# Replacing residues in a minibinder against flavin oxidoreductase

The target is a flavin oxidoreductase from Actinomycetes.

Target sequence: MTTAPHPSEPDRDVAHPAEAASLDGALDRESFGALFRRHPAGVAVVTLLDDGVPVGFTATSVISVSAQPAVLAFSINDTSSSWPAVSRAESVTINLLAADQRQVSTVFATSGVDRFAQADWQQLPTGEPVLRGTSGWISGHVLQRVPAGGSHLVLVAADRAQVFDAEPLVYRNRAYHQLIEYEI

Starting binder: SDASDYPSPEFQEFLFNFLESAVEKGDESGREFLEFLMEYFKDYPGKYKFFTEAYKYFYEDNQ

A model of the two together, with the target as the first chain:
Amino acid sequence: MTTAPHPSEPDRDVAHPAEAASLDGALDRESFGALFRRHPAGVAVVTLLDDGVPVGFTATSVISVSAQPAVLAFSINDTSSSWPAVSRAESVTINLLAADQRQVSTVFATSGVDRFAQADWQQLPTGEPVLRGTSGWISGHVLQRVPAGGSHLVLVAADRAQVFDAEPLVYRNRAYHQLIEYEI
Amino acid sequence: SDASDYPSPEFQEFLFNFLESAVEKGDESGREFLEFLMEYFKDYPGKYKFFTEAYKYFYEDNQ
């Protein structure tokens, strides 16, 4: 399992493509990294309360696990400043960013800034922060935290969701994109 | 349909890669996670079947 690189930080692990790929497809770490940077990912911000303090971080690793029951997963690096809060959290919100929210993605991926002072957000009745202007959000409770190398996979049972009309923000090859539908 | 009864393809891929690594390293976290998934999804026949088949593949062929 790979933890997606942070889209707003300087690339921590700048990978150079391997020399021409072999016919047998032998794996090397730089080729693996290059392939996944080219794979498009949706951009989300995970938000939560930790002892009454809002915490949030940008994630490009959010995946669906099951539609019924509704379960999703995301990964978080054990060295992330947000991991202590996530390790204690009973509930989280997944904020699926809209195409015009590149700056939000950058803010929640930048260390050492007051992320919530720069964000437009509100609280659910249960207290969790929810970002405004997104493509949608899912709020749920943590089912399991599974260690995987230097990261954890976090499974979340979805409890509430809202869908909005905004198109999603996409991250690929160290750049942000928006989707354009093909004509039929 | 078959697709709606199974875990998402993205999770299937993650899970098999994770379990391969866990078995190679002798790490019990793979077995424990799969047992959690089997219990959590026990009332969803497609998902339960997927996870029990994964369990047999990684953990039951030799005990």

All structures and binding effects described here are computed predictions, not laboratory measurements.

## Design 1

F11W/F14E/S29Y/F33M: predicted to be a far worse binder than the starting sequence, which remains the template, the best design so far. In the template, binder F11 rests on target V65, F14 on target L153, and F33 on target V146 and L155. The variant cannot be placed reliably. A charge at position 14 may suit this hydrophobic surface poorly, but any of the four replacements could contribute.

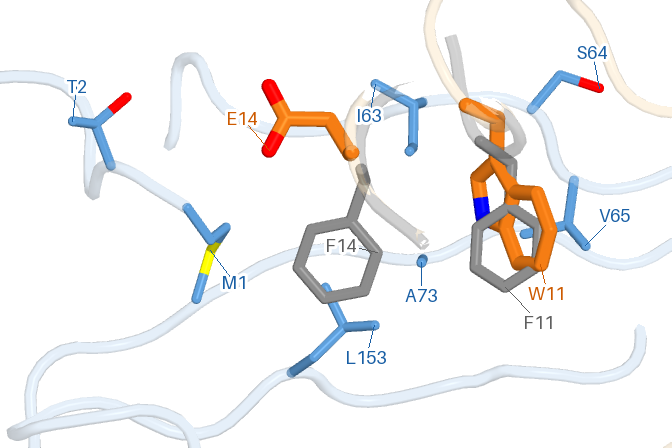
F11W/F14E overlaid on the template's pose near target I63, V65 and L153, with old side chains gray, new ones orange and target residues blue. Each close-up shows one of several predicted models, with close polar atoms joined by dashes; the description keeps to bonds found in a majority of the models.

## Design 2

Once E10W/F41W is made, the binder is expected to grip far more loosely than the template. Binder E10 originally lies against target I63, and F41 against target S66, P69 and V71. No dependable pose emerges afterward, so tryptophan may be too bulky at either site.

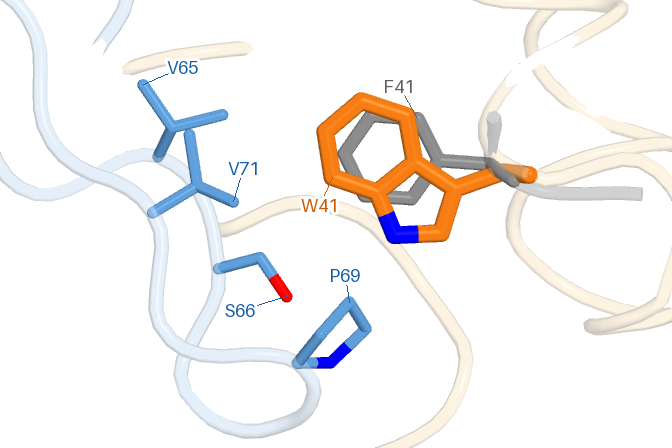
F41W beside target V65, S66, P69 and V71.

## Design 3

Applied to the template, D2N/F14L/E32K/M38I favors predicted binding. In helix 1, binder L14 keeps the contact with target L153, which binder F33 now reaches too. The other replaced positions make no steady contact. Perhaps the smaller, still hydrophobic leucine lets its neighbors settle closer, though its effect is not isolated. This becomes the template.

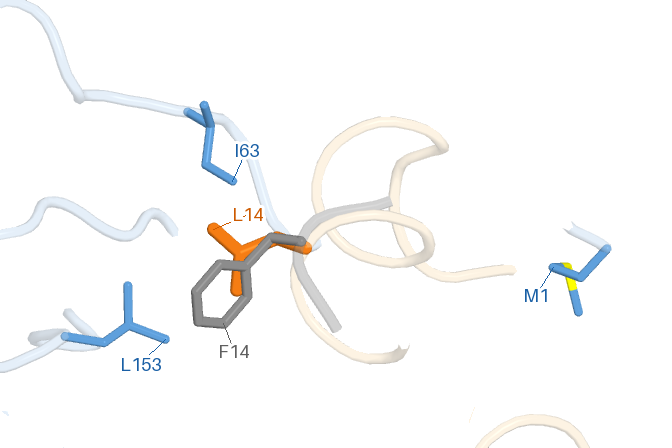
F14L near target I63 and L153.

## Design 4

Y40E/K47S: a much weaker binder in the prediction. Binder E40 still meets target L143, but offers a carboxylate where an aromatic ring lay. In helix 3, binder K47 hydrogen-bonds to target S66 and the Q68 backbone, whereas the short serine only grazes S66. The binder shifts, and a new backbone hydrogen bond between its S4 and target Q68 evidently does not compensate.

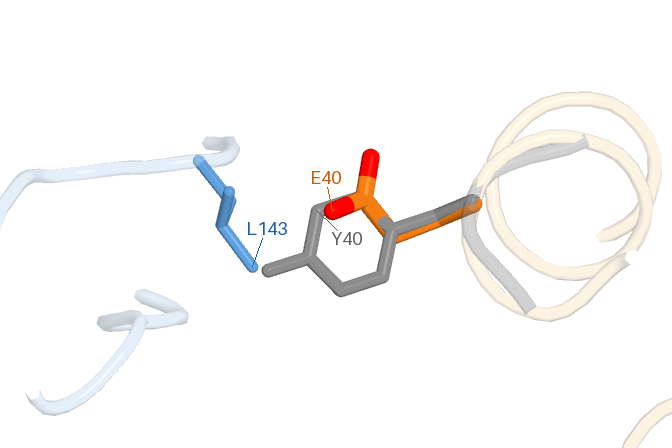
Y40E beside target L143, with the template overlaid on the new pose.

## Design 5

With E13S/S29N in place, the binder is predicted to hold the target more tightly. In helix 2, binder S29 only brushes target P147, while the longer asparagine packs against it. Position 13 has no lasting contact, so the added packing is the likelier explanation, though untested alone. Both replacements enter the template.

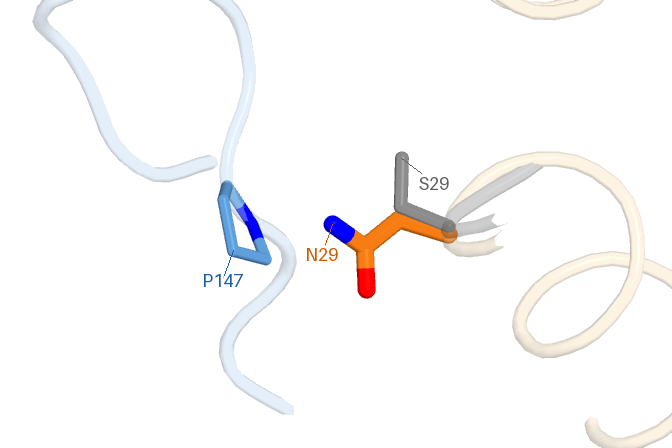
S29N beside target P147.

## Design 6

Applied to the template, S4D/S21D is computed to be binding-neutral. Binder D4, in the opening loop, skims target A67, and D21 stays out of contact. Binder S8 loses its packing against target S64 with no evident net cost. Neither replacement is kept.

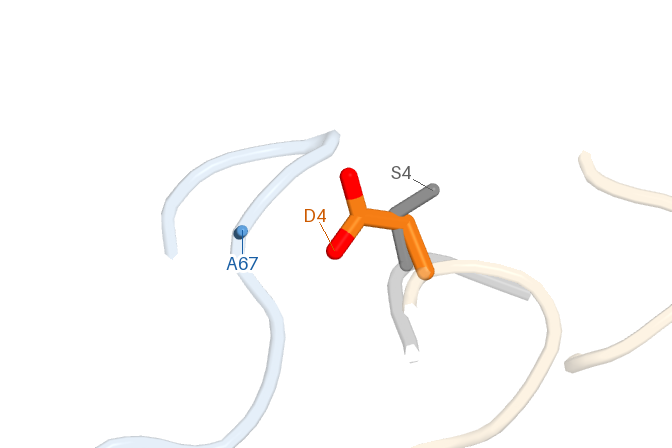
S4D near target A67.

## Design 7

S4Y/A22S/K47P/Y48S: probably a worse binder, as modelled. Of these binder positions, only 47 steadily touches the target. Proline lacks lysine's reach and donor group, and the hydrogen bond to the backbone of target Q68 disappears. That loss plausibly matters, although the replacements might also unsettle helix 3.

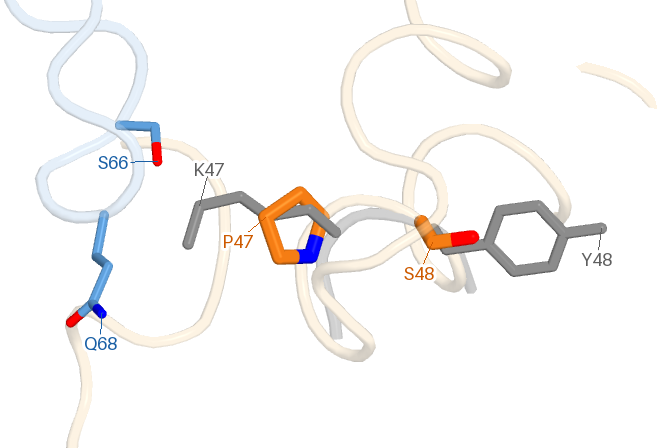
K47P/Y48S near target S66 and Q68.

## Design 8

Once F18L/A22S is made, the binder is expected to grip more tightly than the template. Binder F18 packs against target V146 and A148, whereas L18 only grazes these and target L153. Position 22 makes no steady contact before or after. The contacts do not explain the gain. Both replacements are carried forward.

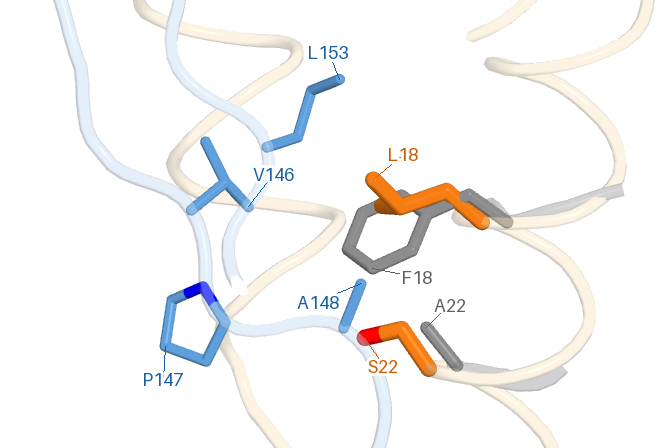
F18L/A22S near target V146, P147, A148 and L153.

## Design 9

Applied to the template, F16L/R31E leaves predicted binding about the same. Neither binder position engages the target in either form, which may be why even a charge reversal is tolerated. The template stays as it is.

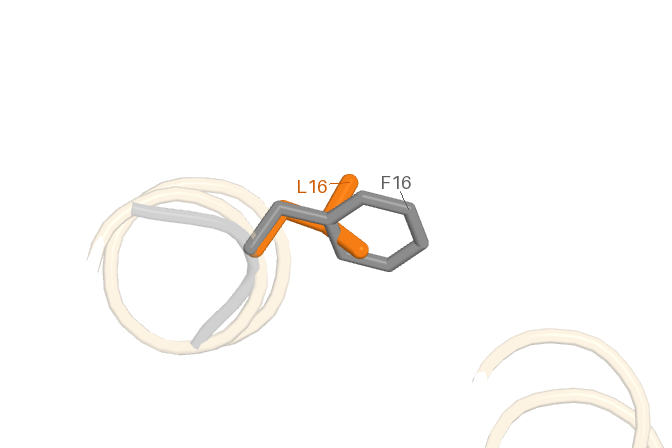
F16L, with no target residue close enough to draw.

## Design 10

F33Y/F41V: modelled as a far poorer binder. In helix 2, binder F33 spans target Q144, V146, L153 and L155, while F41 covers target S66, P69 and V71. The variant has no trustworthy pose. Tyrosine may push a hydroxyl into a mostly nonpolar patch, and valine may leave a gap.

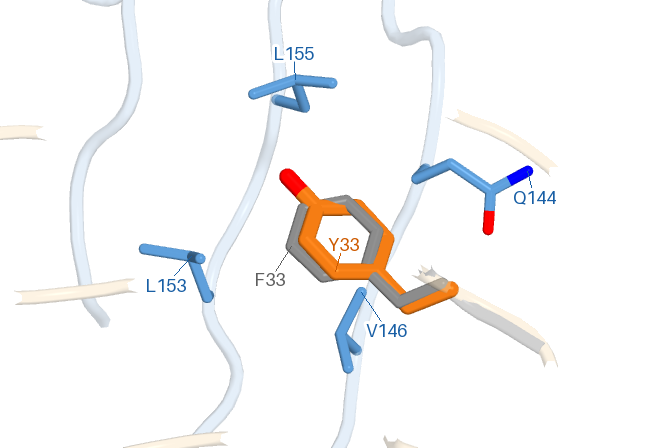
F33Y overlaid on the template's pose among target Q144, V146, L153 and L155.

## Design 11

After E10Q/L14Y/Y44W/K47A, the predicted grip is looser. Binder Q10 still meets target I63, and W44 still meets target Q68 and P69. However, binder Y14 keeps target L153 but loses I63, and A47 gives up both of lysine's hydrogen bonds. Binder S8 also stops packing against target V65. Any of these losses could matter.

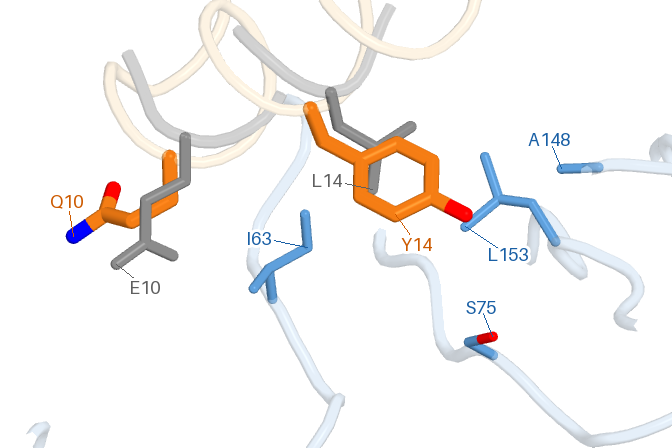
L14Y/E10Q near target I63, S75, A148 and L153.

## Design 12

Applied to the template, E10F/L37M strongly disfavors computed binding. Binder M37 packs against target L155, which L37 hardly reaches, but F10 loses hold of target I63. Packing also disappears between binder S8 and target V65, and between binder F33 and target L153. One improved contact apparently cannot offset the wider disturbance.

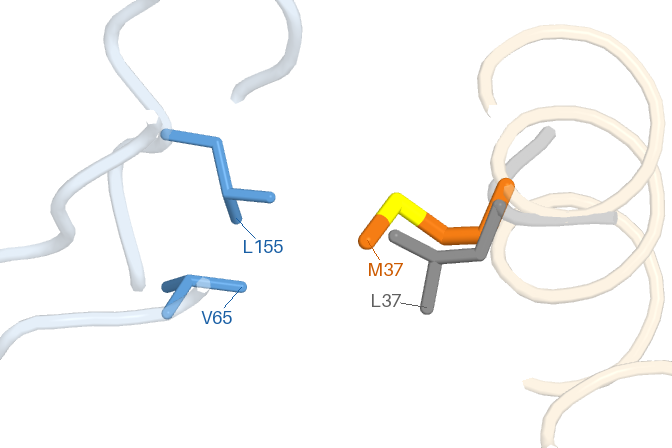
L37M near target V65 and L155.

## Design 13

E10K/F11M: predicted to bind far worse. Binder K10 still lies against target I63, and M11 against target I63 and V65, so the contacts leave the drop unexplained. Charge reversal at position 10 and trading a rigid ring for a flexible chain at 11 are both candidates.

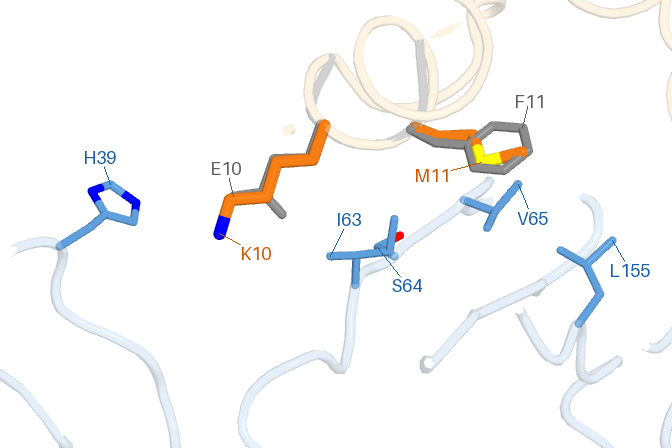
F11M/E10K near target I63, S64 and V65, with the template overlaid on the new pose.

## Design 14

Once L18V/K47Q is made, the binder is expected to hold on more loosely. Binder Q47 preserves the hydrogen bonds to target S66 and Q68 but not the packing against S66. Binder V18 no longer brushes target L153, and binder S8 loses its packing against target V65. Keeping those hydrogen bonds seems insufficient when packing thins.

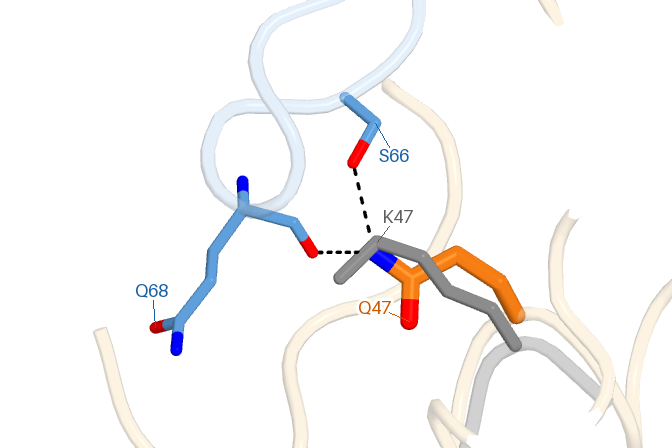
K47Q beside target S66 and Q68.

## Design 15

Applied to the template, L18I/F41I sharply disfavors predicted binding. The variant finds no reliable pose. Binder L18 has only glancing contacts, so suspicion falls more on F41: branched isoleucine may be unable to cover target S66, P69 and V71 as the flat ring does.

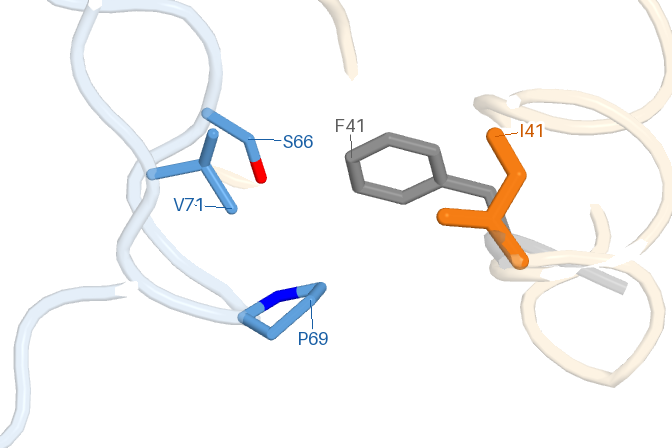
F41I overlaid on the template's pose beside target S66, P69 and V71.

## The final binder

Design 8 is the best overall and is predicted to bind far better than the start. It carries D2N/E13S/F14L/F18L/A22S/S29N/E32K/M38I.

Final sequence: SNASDYPSPEFQSLLFNLLESSVEKGDENGRKFLEFLIEYFKDYPGKYKFFTEAYKYFYEDNQ

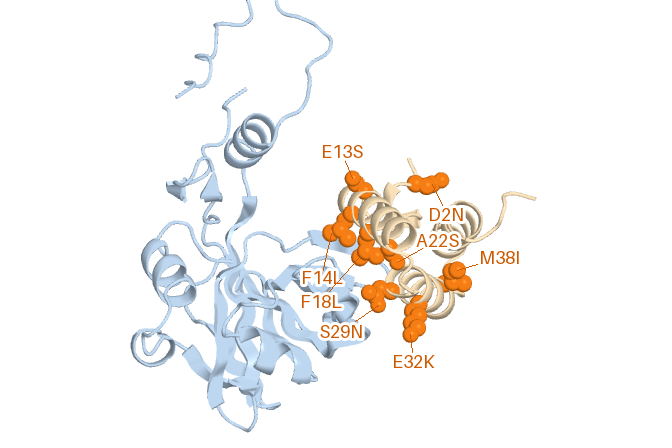
The final complex, with the target pale blue, the binder pale orange and side chains that differ from the start as orange spheres.

## What this target wants

The predictions favor a largely hydrophobic face laid across the target's strands. Binder F11 and L14 cover target I63, V65 and L153, while binder F33, F36 and Y40 cover the patch around target L143, V146 and L155. Binder F41 and Y44 place rings against target P69 and its neighbors. Bigger is not always better, since the improved designs carry leucine instead of phenylalanine at 14 and 18.

Polar residues complete the modelled interface. Binder S8 hydrogen-bonds to the backbone of target S64 and V65, E10 lies on target I63, and N29 on target P147. Binder K47 supplies both packing and hydrogen bonds at target S66 and Q68, suggesting a need for a long side chain with a donor tip.

The predictions argue against replacing binder E10, F11, F33, F41 or K47, as every design that does so fares worse, and against acidic residues at 14 or 40, which face target leucines. Because replacements always come in groups, each of these single-position preferences remains an inference.